Designing an antibody Fv against an acylphosphatase

The target was the acylphosphatase of Pyrobaculum aerophilum, a small enzyme that hydrolyses acyl phosphates.

Target sequence: MEMARAHVFIRGKVQGVFFRQSMKEVAMRNGVKGWVRNRSDGKTVEAVLEGPRDAVMKVLEWARIGPPGARVEDIEVQWEEYKGEFKDFKILPTV

Starting Fv, heavy chain (HC) and light chain (LC): VH: QVQLVQSGGGVVQPRRSLRLSCAASGFTFSDYQMHWVRQAPGKGLEWVAVILPKYGFTYYADSVKGRFTVSRDNSKNTLYLQMNSLRAEDTSVYYCARGDQSSSSSSYLSLYSDTWGQGTLVTVSS VL: QPVLTQPPSASGSPGQRVTISCSGSSSNIGSLGVNWYQQLPGTAPKLLIYSNNKRPSGVPDRFSGSKSGTSASLAISGLQSEDEAVYYCAAPDISLNDAGVFGGGTKLTVL

A model of the two together, with the target as the first chain:
Amino acid sequence: MEMARAHVFIRGKVQGVFFRQSMKEVAMRNGVKGWVRNRSDGKTVEAVLEGPRDAVMKVLEWARIGPPGARVEDIEVQWEEYKGEFKDFKILPTV
Amino acid sequence: QVQLVQSGGGVVQPRRSLRLSCAASGFTFSDYQMHWVRQAPGKGLEWVAVILPKYGFTYYADSVKGRFTVSRDNSKNTLYLQMNSLRAEDTSVYYCARGDQSSSSSSYLSLYSDTWGQGTLVTVSS
Amino acid sequence: QPVLTQPPSASGSPGQRVTISCSGSSSNIGSLGVNWYQQLPGTAPKLLIYSNNKRPSGVPDRFSGSKSGTSASLAISGLQSEDEAVYYCAAPDISLNDAGVFGGGTKLTVL
């Protein structure tokens, strides 16, 4: 089982539409750990996803569409070395 | 004709339960997010809960989290609010409201609610 | 206190213009914007303005909205007696995990 870590920036109409809360639910259902937060620019959701590579990919595929009401215009994925540092999936404060 | 018709309200004692229903017609119910909004007598509006289409994710105001459950039955075009552990401060008129559509690429702001039910009074008293 | 702050009342005479303010924060109106609802006595709320300044079909153009920074304003020109209602601003709030918030409502009296 290949483990993966993705640092993700999702841009568009992605704030105020339950994006972070929906991503947390999708991540938990797929056994993906990490965090999600809004960026203060009003247009970016940032996340770190850790888990089995196929599970991380499932969360990313969902993120390309997002919840109803979202309009995802761009998604940037930075693959990083797996660290195994998370025990759950959290919503963090906006930065 | 888009319509939301509510039922299930009444007078109930504290710590008891009640289930509200909201029957939809005139639109593809399964495509829409649906909201509950309440209004205490003589007070303003308070958002309570939402259920999203497709995956059925639910989100709640902190004041009701853990006590209320929103659900839907797409085969009956009906939205429900299960209210457990009721408190006096839950006394309100409860409205269901239609939100945004799942397939829409619209620029609507979240909390866009263009169709509302008639309201159902829930009174929690001894 | 409601997360969004509105004056509790406003008034005007027929034909006049009135404005109703709504003060929010960077976590709601500032970042996302505002919708407005009209509630006539004894009725459910009705969507009046969405996405700061857009009117749904059937809402007269004498109703208009605007946003500046973290604040919003509803303007009603050509005031009519049937405009007597309570007006609510509403927005999602990112600090509350996108939960909806309403202002406390402004009761408009037509003199």
């Amino acid at each position: 089982m290949e483990m993966a870590r993705a640092h993700v920036f999702i841009r568009g109409k992605v704030q105020g539409v339950f994006f972070r809360q929906s991503m947390k639910e999708v991540a938990m259902r797929n056994g993906v750990k990490g965090w999600v937060r809004n960026r203060s620019d009003g247009k970016t959701v940032e996340a770190v996803l850790e888990g089995p590579r196929d599970a991380v990919m499932k969360v990313l595929e969902w993120a390309r569409i997002g919840p109803p009401g979202a309009r995802v215009e761009d998604i940037e994925v930075q693959w990083e070395e797996y660290k195994g540092e998370f025990k759950d999936f959290k919503i963090l404060p906006t930065v | 004709q888009v319509q939301l018709v509510q039922s299930g309200g009444g007078v109930v004692q504290p710590r008891r339960s009640l289930r509200l229903s909201c029957a939809a017609s005139g639109f593809t119910f399964s495509d829409y997010q649906m909201h509950w909004v309440r209004q205490a007598p003589g007070k303003g509006l308070e958002w309570v809960a939402v259920i999203l289409p497709k995956y059925g994710f639910t989100y709640y105001a902190d004041s009701v989290k853990g006590r209320f459950t929103v659900s839907r039955d797409n085969s009956k075009n009906t939205l429900y609010l299960q209210m457990n552990s009721l408190r006096a401060e839950d006394t309100s008129v409860y409205y269901c409201a239609r939100g945004d559509q799942s397939s829409s690429s619209s620029s609507y702001l979240s909390l866009y609610s263009d169709t509302w039910g008639q309201g159902t009074l829930v009174t929690v008293s001894s | 206190q409601p997360v969004l702050t509105q004056p509790p009342s406003a008034s005007g005479s027929p034909g006049q213009r009135v404005t109703i303010s709504c003060s929010g924060s960077s976590s709601n109106i500032g970042s996302l914007g505002v919708n407005w609802y009209q509630q006539l006595p004894g009725t459910a709320p009705k969507l009046l303005i969405y996405s700061n300044n857009k009117r749904p079909s059937g809402v007269p153009d004498r109703f208009s909205g605007s946003k500046s920074g973290t604040s919003a304003s509803l303007a009603i020109s050509g005031l009519q007696s049937e405009d007597e209602a309570v007006y609510y601003c509403a927005a999602p709030d990112i600090s509350l995990n996108d939960a909806g918030v309403f202002g406390g409502g402004t009761k408009l009296t037509v003199l």

The site centred on the target's Gln15–Phe18 loop, the helix that follows it, and the Pro67–Gly69 loop. Antibody residues are labelled HC or LC and numbered sequentially along each chain; unlabelled residues are the target's. All structures and binding effects here were computed and would need confirming by experiment. Each variant was compared with the baseline, the best design up to that point.

1. LC L32F/N97D: a much worse binder, by prediction. LC Leu32 had packed against Gln15 and Gly16, while LC Asn97 lay against Gln21 and made a backbone hydrogen bond with it. The variant could not be placed reliably, so the added bulk and added charge could not be judged separately.

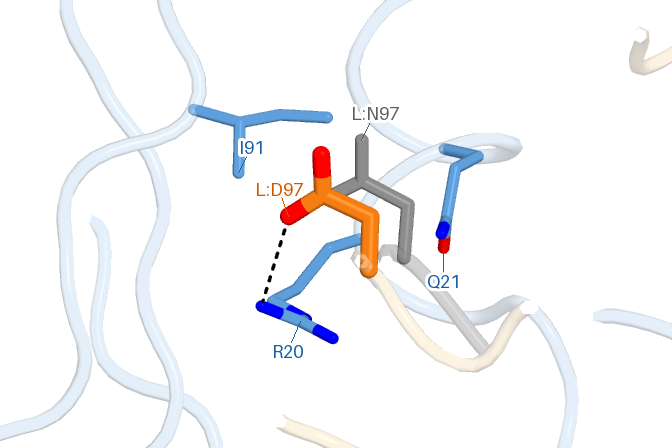
LC N97D near the target's Arg20 and Gln21, with the old side chain gray, the new one orange and target residues blue. Throughout, dashed lines are the polar contacts of just the one model drawn; a bond that most other predictions lack is treated as absent in the text.

2. With HC Y108L/LC L32A, predicted binding weakened sharply. HC Tyr108 had only grazed Lys13, whereas LC Leu32 covered Gln15 and Gly16. Alanine may have been too short to do the same, but no dependable complex emerged, and either substitution could have contributed.

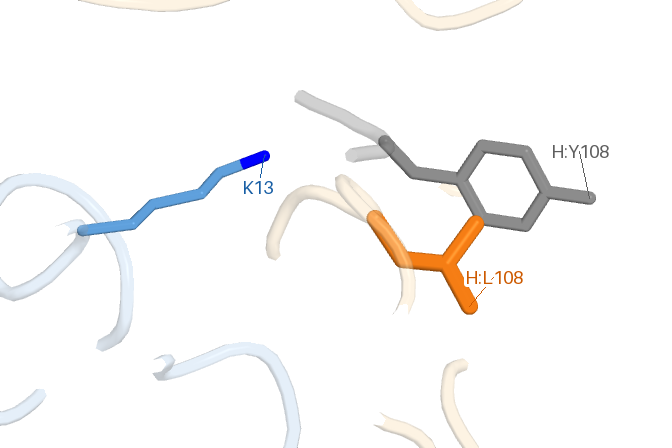
HC Y108L beside the target's Lys13.

3. Computed for HC Y59K/S110D: far weaker binding. HC Tyr59 had packed on Phe18 and Gln21 and hydrogen-bonded to Ser22; HC Ser110 merely brushed Gly16 and Phe18. The variant's placement was uncertain. A flexible, charged lysine probably could not replace the ring and hydroxyl, though the new aspartate may also have mattered.

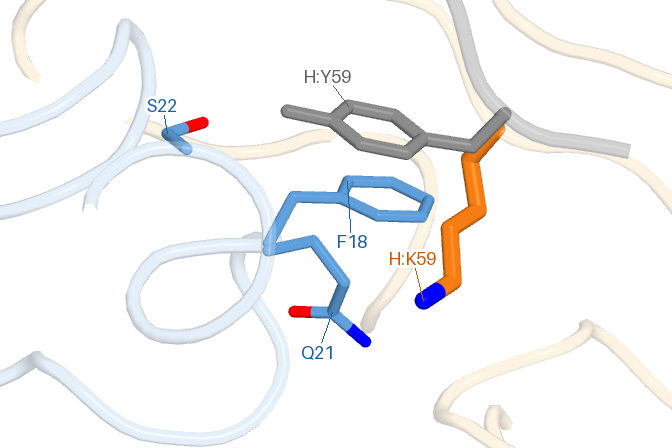
HC Y59K overlaid on the earlier pose, with the target's Phe18, Gln21 and Ser22.

4. LC P92T/D98N: a much poorer predicted binder. LC Pro92 had rested on Gly16. LC Asp98 had packed on Gly16 and Phe18, hydrogen-bonded to the backbone of Val17 and Phe18, and formed a salt bridge with Arg20. Asparagine lacks the charge that suits backbone NH groups and a nearby arginine. That was a plausible cause, but there was no trustworthy model and the proline had gone too.

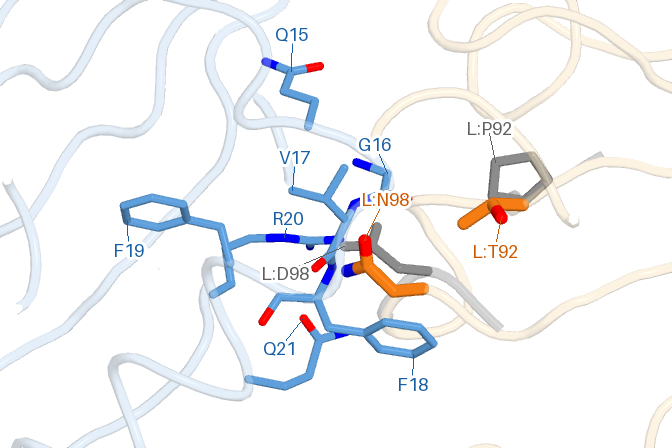
LC P92T/D98N overlaid on the earlier pose, along the target's Gln15 to Gln21.

5. With HC S110G, modelled binding held about steady. The serine had lightly touched Gly16 and Phe18, and glycine kept only a faint contact with Gly16. The side chain apparently contributed little, and the starting design remained the baseline.

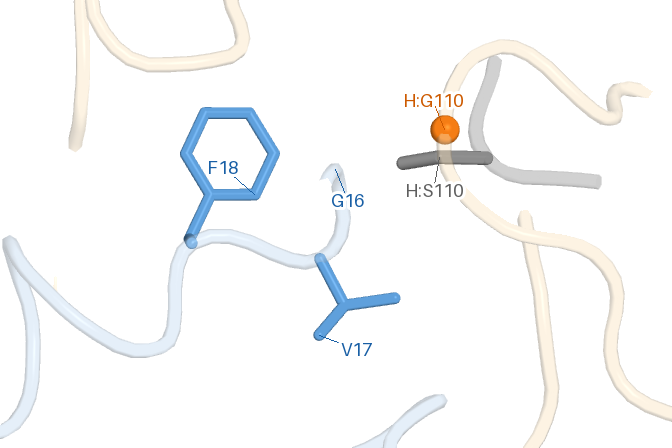
HC S110G near the target's Gly16, Val17 and Phe18.

6. Computed for HC L52V/S102F/L109G with LC D98F: much weaker binding. HC Leu52 had skimmed Ser22, Pro67 and Pro68, HC Ser102 had packed on Pro68, and HC Leu109 had no lasting contact. Phenylalanine could supply neither the salt bridge nor the side-chain hydrogen bonds of LC Asp98. This made it the likeliest cause, although no reliable structure was obtained.

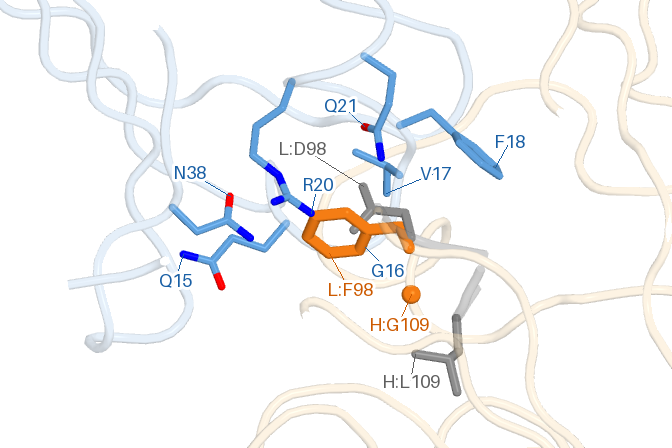
LC D98F and HC L109G overlaid on the earlier pose, with target residues including Val17, Phe18 and Arg20.

7. HC F57L/S102K/S106R with LC A99T: a far worse binder in the prediction. HC Phe57 had lain across Ser22, Glu25, Val26 and Arg29, a helix face that leucine might cover less fully. HC Ser102 had met Pro68, LC Ala99 grazed Phe18, and HC Ser106 had no stable partner. Without a credible complex, lost packing could not be separated from added positive charge.

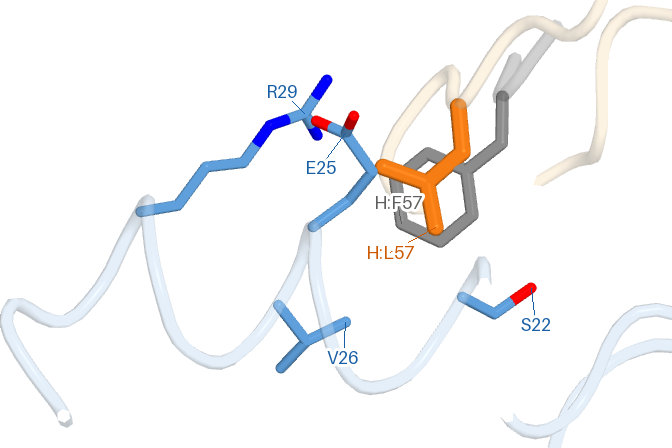
HC F57L against the target's Ser22, Glu25, Val26 and Arg29.

8. With HC Y108S/L111R, predicted binding improved, and this variant became the baseline. HC position 108 traded a slight touch on Lys13 for one on Gly69, and HC position 111 made no steady contact before or after. HC Ser102 actually stopped packing on Pro68. These contacts did not explain the gain.

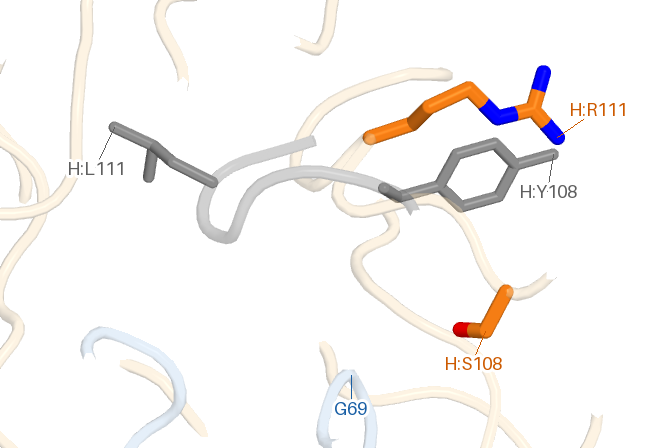
HC Y108S/L111R near the target's Gly69, with the old binder overlaid on the new pose.

9. Computed for HC S102G/S106T: far weaker binding. Glycine at HC position 102 brushed Pro68 as serine had, and threonine at HC position 106 lost a marginal contact with Arg71. Such small differences did not account for so large a drop; altered flexibility of the HC CDR3 loop was one possibility.

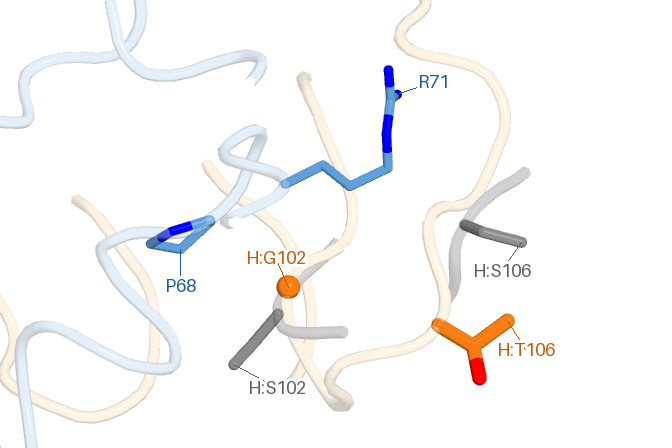
HC S102G/S106T near the target's Pro68 and Arg71.

10. HC Y55D/Y59T/L109Y with LC D98N: a much worse predicted binder. HC Tyr55 had packed on Trp62, and HC Leu109 had just reached Lys13. The variant also gave up the HC Tyr59 ring at Phe18 and Gln21 and the LC Asp98 charge at Arg20, and no convincing complex was found. Replacing either of those residues had again accompanied a large loss, though never in isolation.

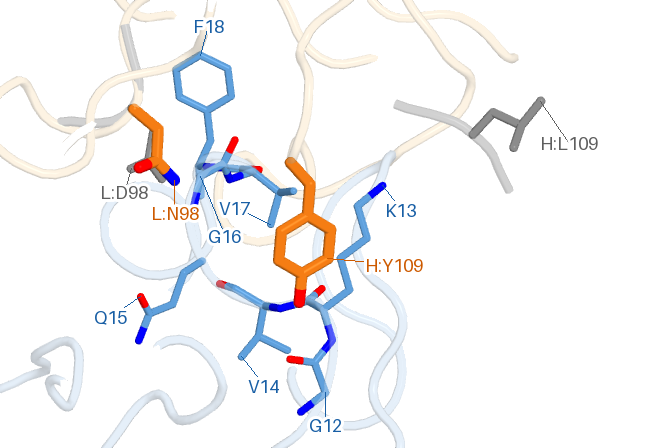
LC D98N and HC L109Y overlaid on the earlier pose, along the target's Gly12 to Phe18.

11. With HC D100P/Q101S/S110G and LC N97D, computed binding improved, and all four substitutions entered the baseline. HC Pro100 packed on Pro68 and Gly69 as aspartate had, and HC position 101 still only grazed them. HC Gly110 exchanged serine's light touch on Lys13 for a backbone-to-backbone hydrogen bond with Gly69, while HC Leu109 gained packing on Arg71. LC Asp97 kept the packing and backbone bond with Gln21 but lost another hydrogen bond to it. A better-seated HC CDR3 may have been responsible, but no single substitution could be credited; HC S110G alone had been neutral earlier.

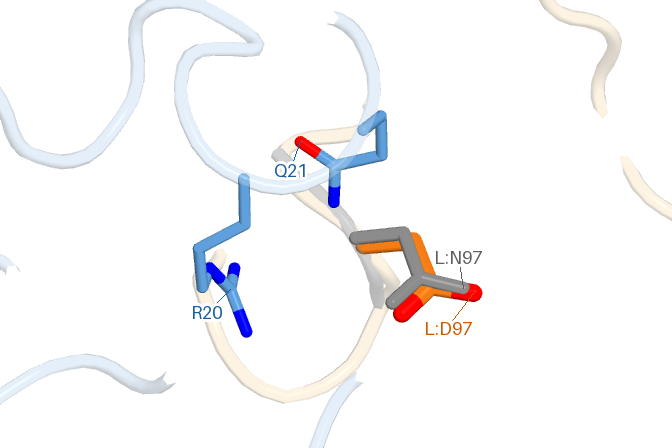
LC N97D beside the target's Arg20 and Gln21.

12. Computed for HC V50F/G110N: much weaker binding. HC Phe50 packed on Phe18 as valine had, and HC Asn110 lay against Gly69 without glycine's backbone bond. Elsewhere, HC Phe57 lost Val26 and HC Tyr59 lost its hydrogen bonds to Ser22. The larger side chains may have pushed the antibody off its seat on the helix.

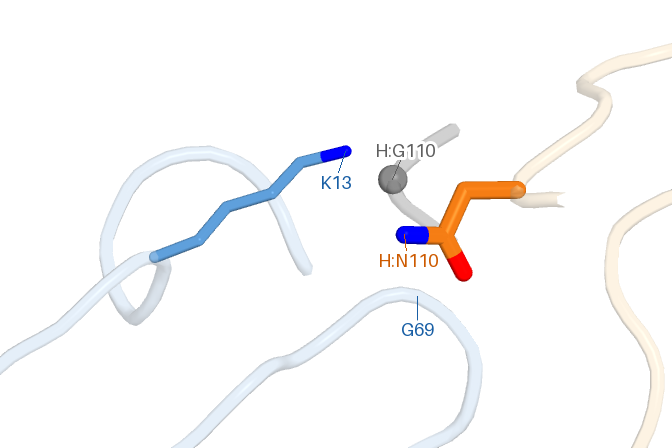
HC G110N near the target's Lys13 and Gly69, with the old binder overlaid on the new pose.

13. HC Q33N: a better binder, by prediction, and the next baseline. Glutamine had barely reached Phe18 and Pro68, whereas asparagine packed on Pro68. The same amide on a shorter side chain apparently fitted more snugly against the proline ring.

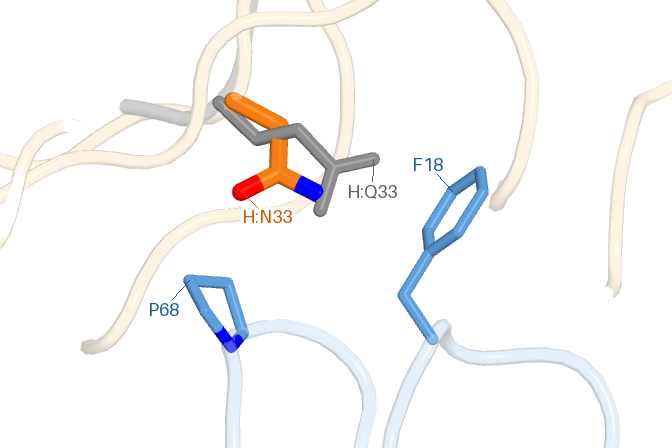
HC Q33N near the target's Phe18 and Pro68.

14. With LC L32F, predicted binding weakened greatly. Phenylalanine still packed on Gln15 and Gly16, but LC Ile94 lost its backbone hydrogen bond to Arg20. The ring may have been too bulky, shifting the neighbouring LC CDR3. This substitution alone could therefore have explained the first variant's loss.

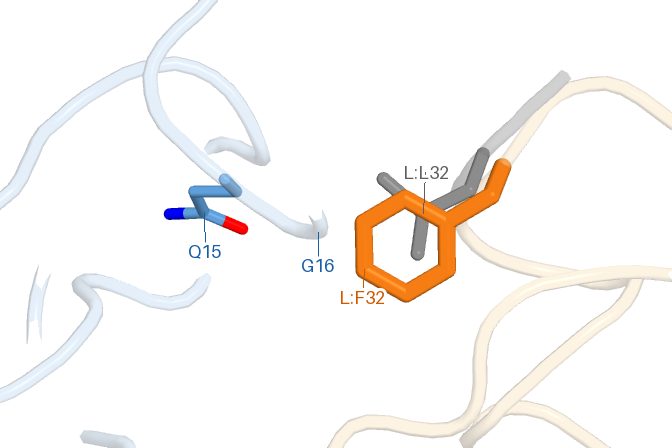
LC L32F against the target's Gln15 and Gly16.

15. Computed for HC Y55E: essentially unaltered binding, so the baseline stood. Tyrosine had packed on Trp62 and made a backbone hydrogen bond with Arg29; glutamate only grazed them. Those contacts seemed dispensable, or were perhaps offset by attraction between the new charge and Arg29.

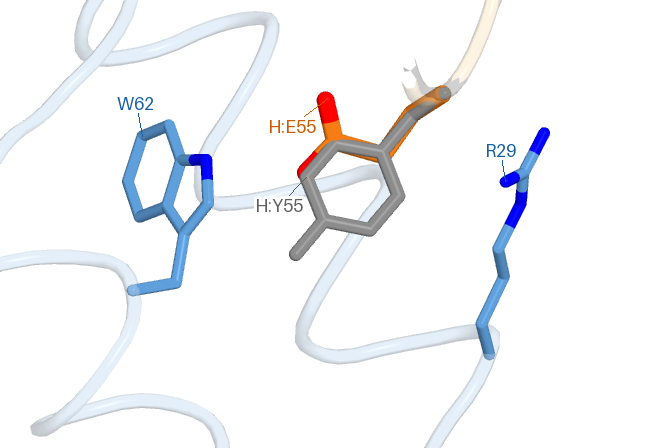
HC Y55E near the target's Arg29 and Trp62.

The best design overall was variant 13, carrying HC Q33N/D100P/Q101S/Y108S/S110G/L111R and LC N97D. Its interface was modelled with confidence, and it was predicted to bind far better than the starting Fv.

Final sequence: VH: QVQLVQSGGGVVQPRRSLRLSCAASGFTFSDYNMHWVRQAPGKGLEWVAVILPKYGFTYYADSVKGRFTVSRDNSKNTLYLQMNSLRAEDTSVYYCARGPSSSSSSSSLGRYSDTWGQGTLVTVSS VL: QPVLTQPPSASGSPGQRVTISCSGSSSNIGSLGVNWYQQLPGTAPKLLIYSNNKRPSGVPDRFSGSKSGTSASLAISGLQSEDEAVYYCAAPDISLDDAGVFGGGTKLTVL

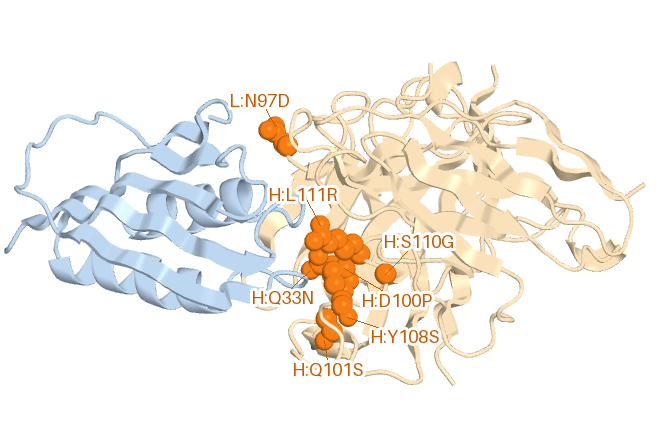
The whole final complex, with the target pale blue, the binder pale orange and side chains that differ from the start as orange spheres.

At the target's Gln15–Arg20 segment, the predictions favored a carboxylate at LC position 98, meeting both the loop backbone and Arg20. Around it they favored keeping LC Leu32 and LC Pro92 on Gly16 and the backbone bond from LC Ile94 to Arg20. Along the helix they favored aromatic rings, HC Phe57 and the hydrogen-bonding HC Tyr59, with a modest HC Val50 on Phe18 and asparagine or aspartate at LC position 97 on Gln21. Pro68 was covered by compact or aliphatic residues: HC Asn33, Leu52, Pro53 and Pro100.

The predictions argued against an aromatic at LC position 32 and, less directly because those substitutions came in groups, against removing the LC Asp98 charge, replacing HC Phe57 or Tyr59, or enlarging HC positions 50 and 110 together. HC position 55 tolerated glutamate. The predicted gains came mainly with changes at lightly engaged positions near Pro68 and Gly69, while the core contacts stayed in place.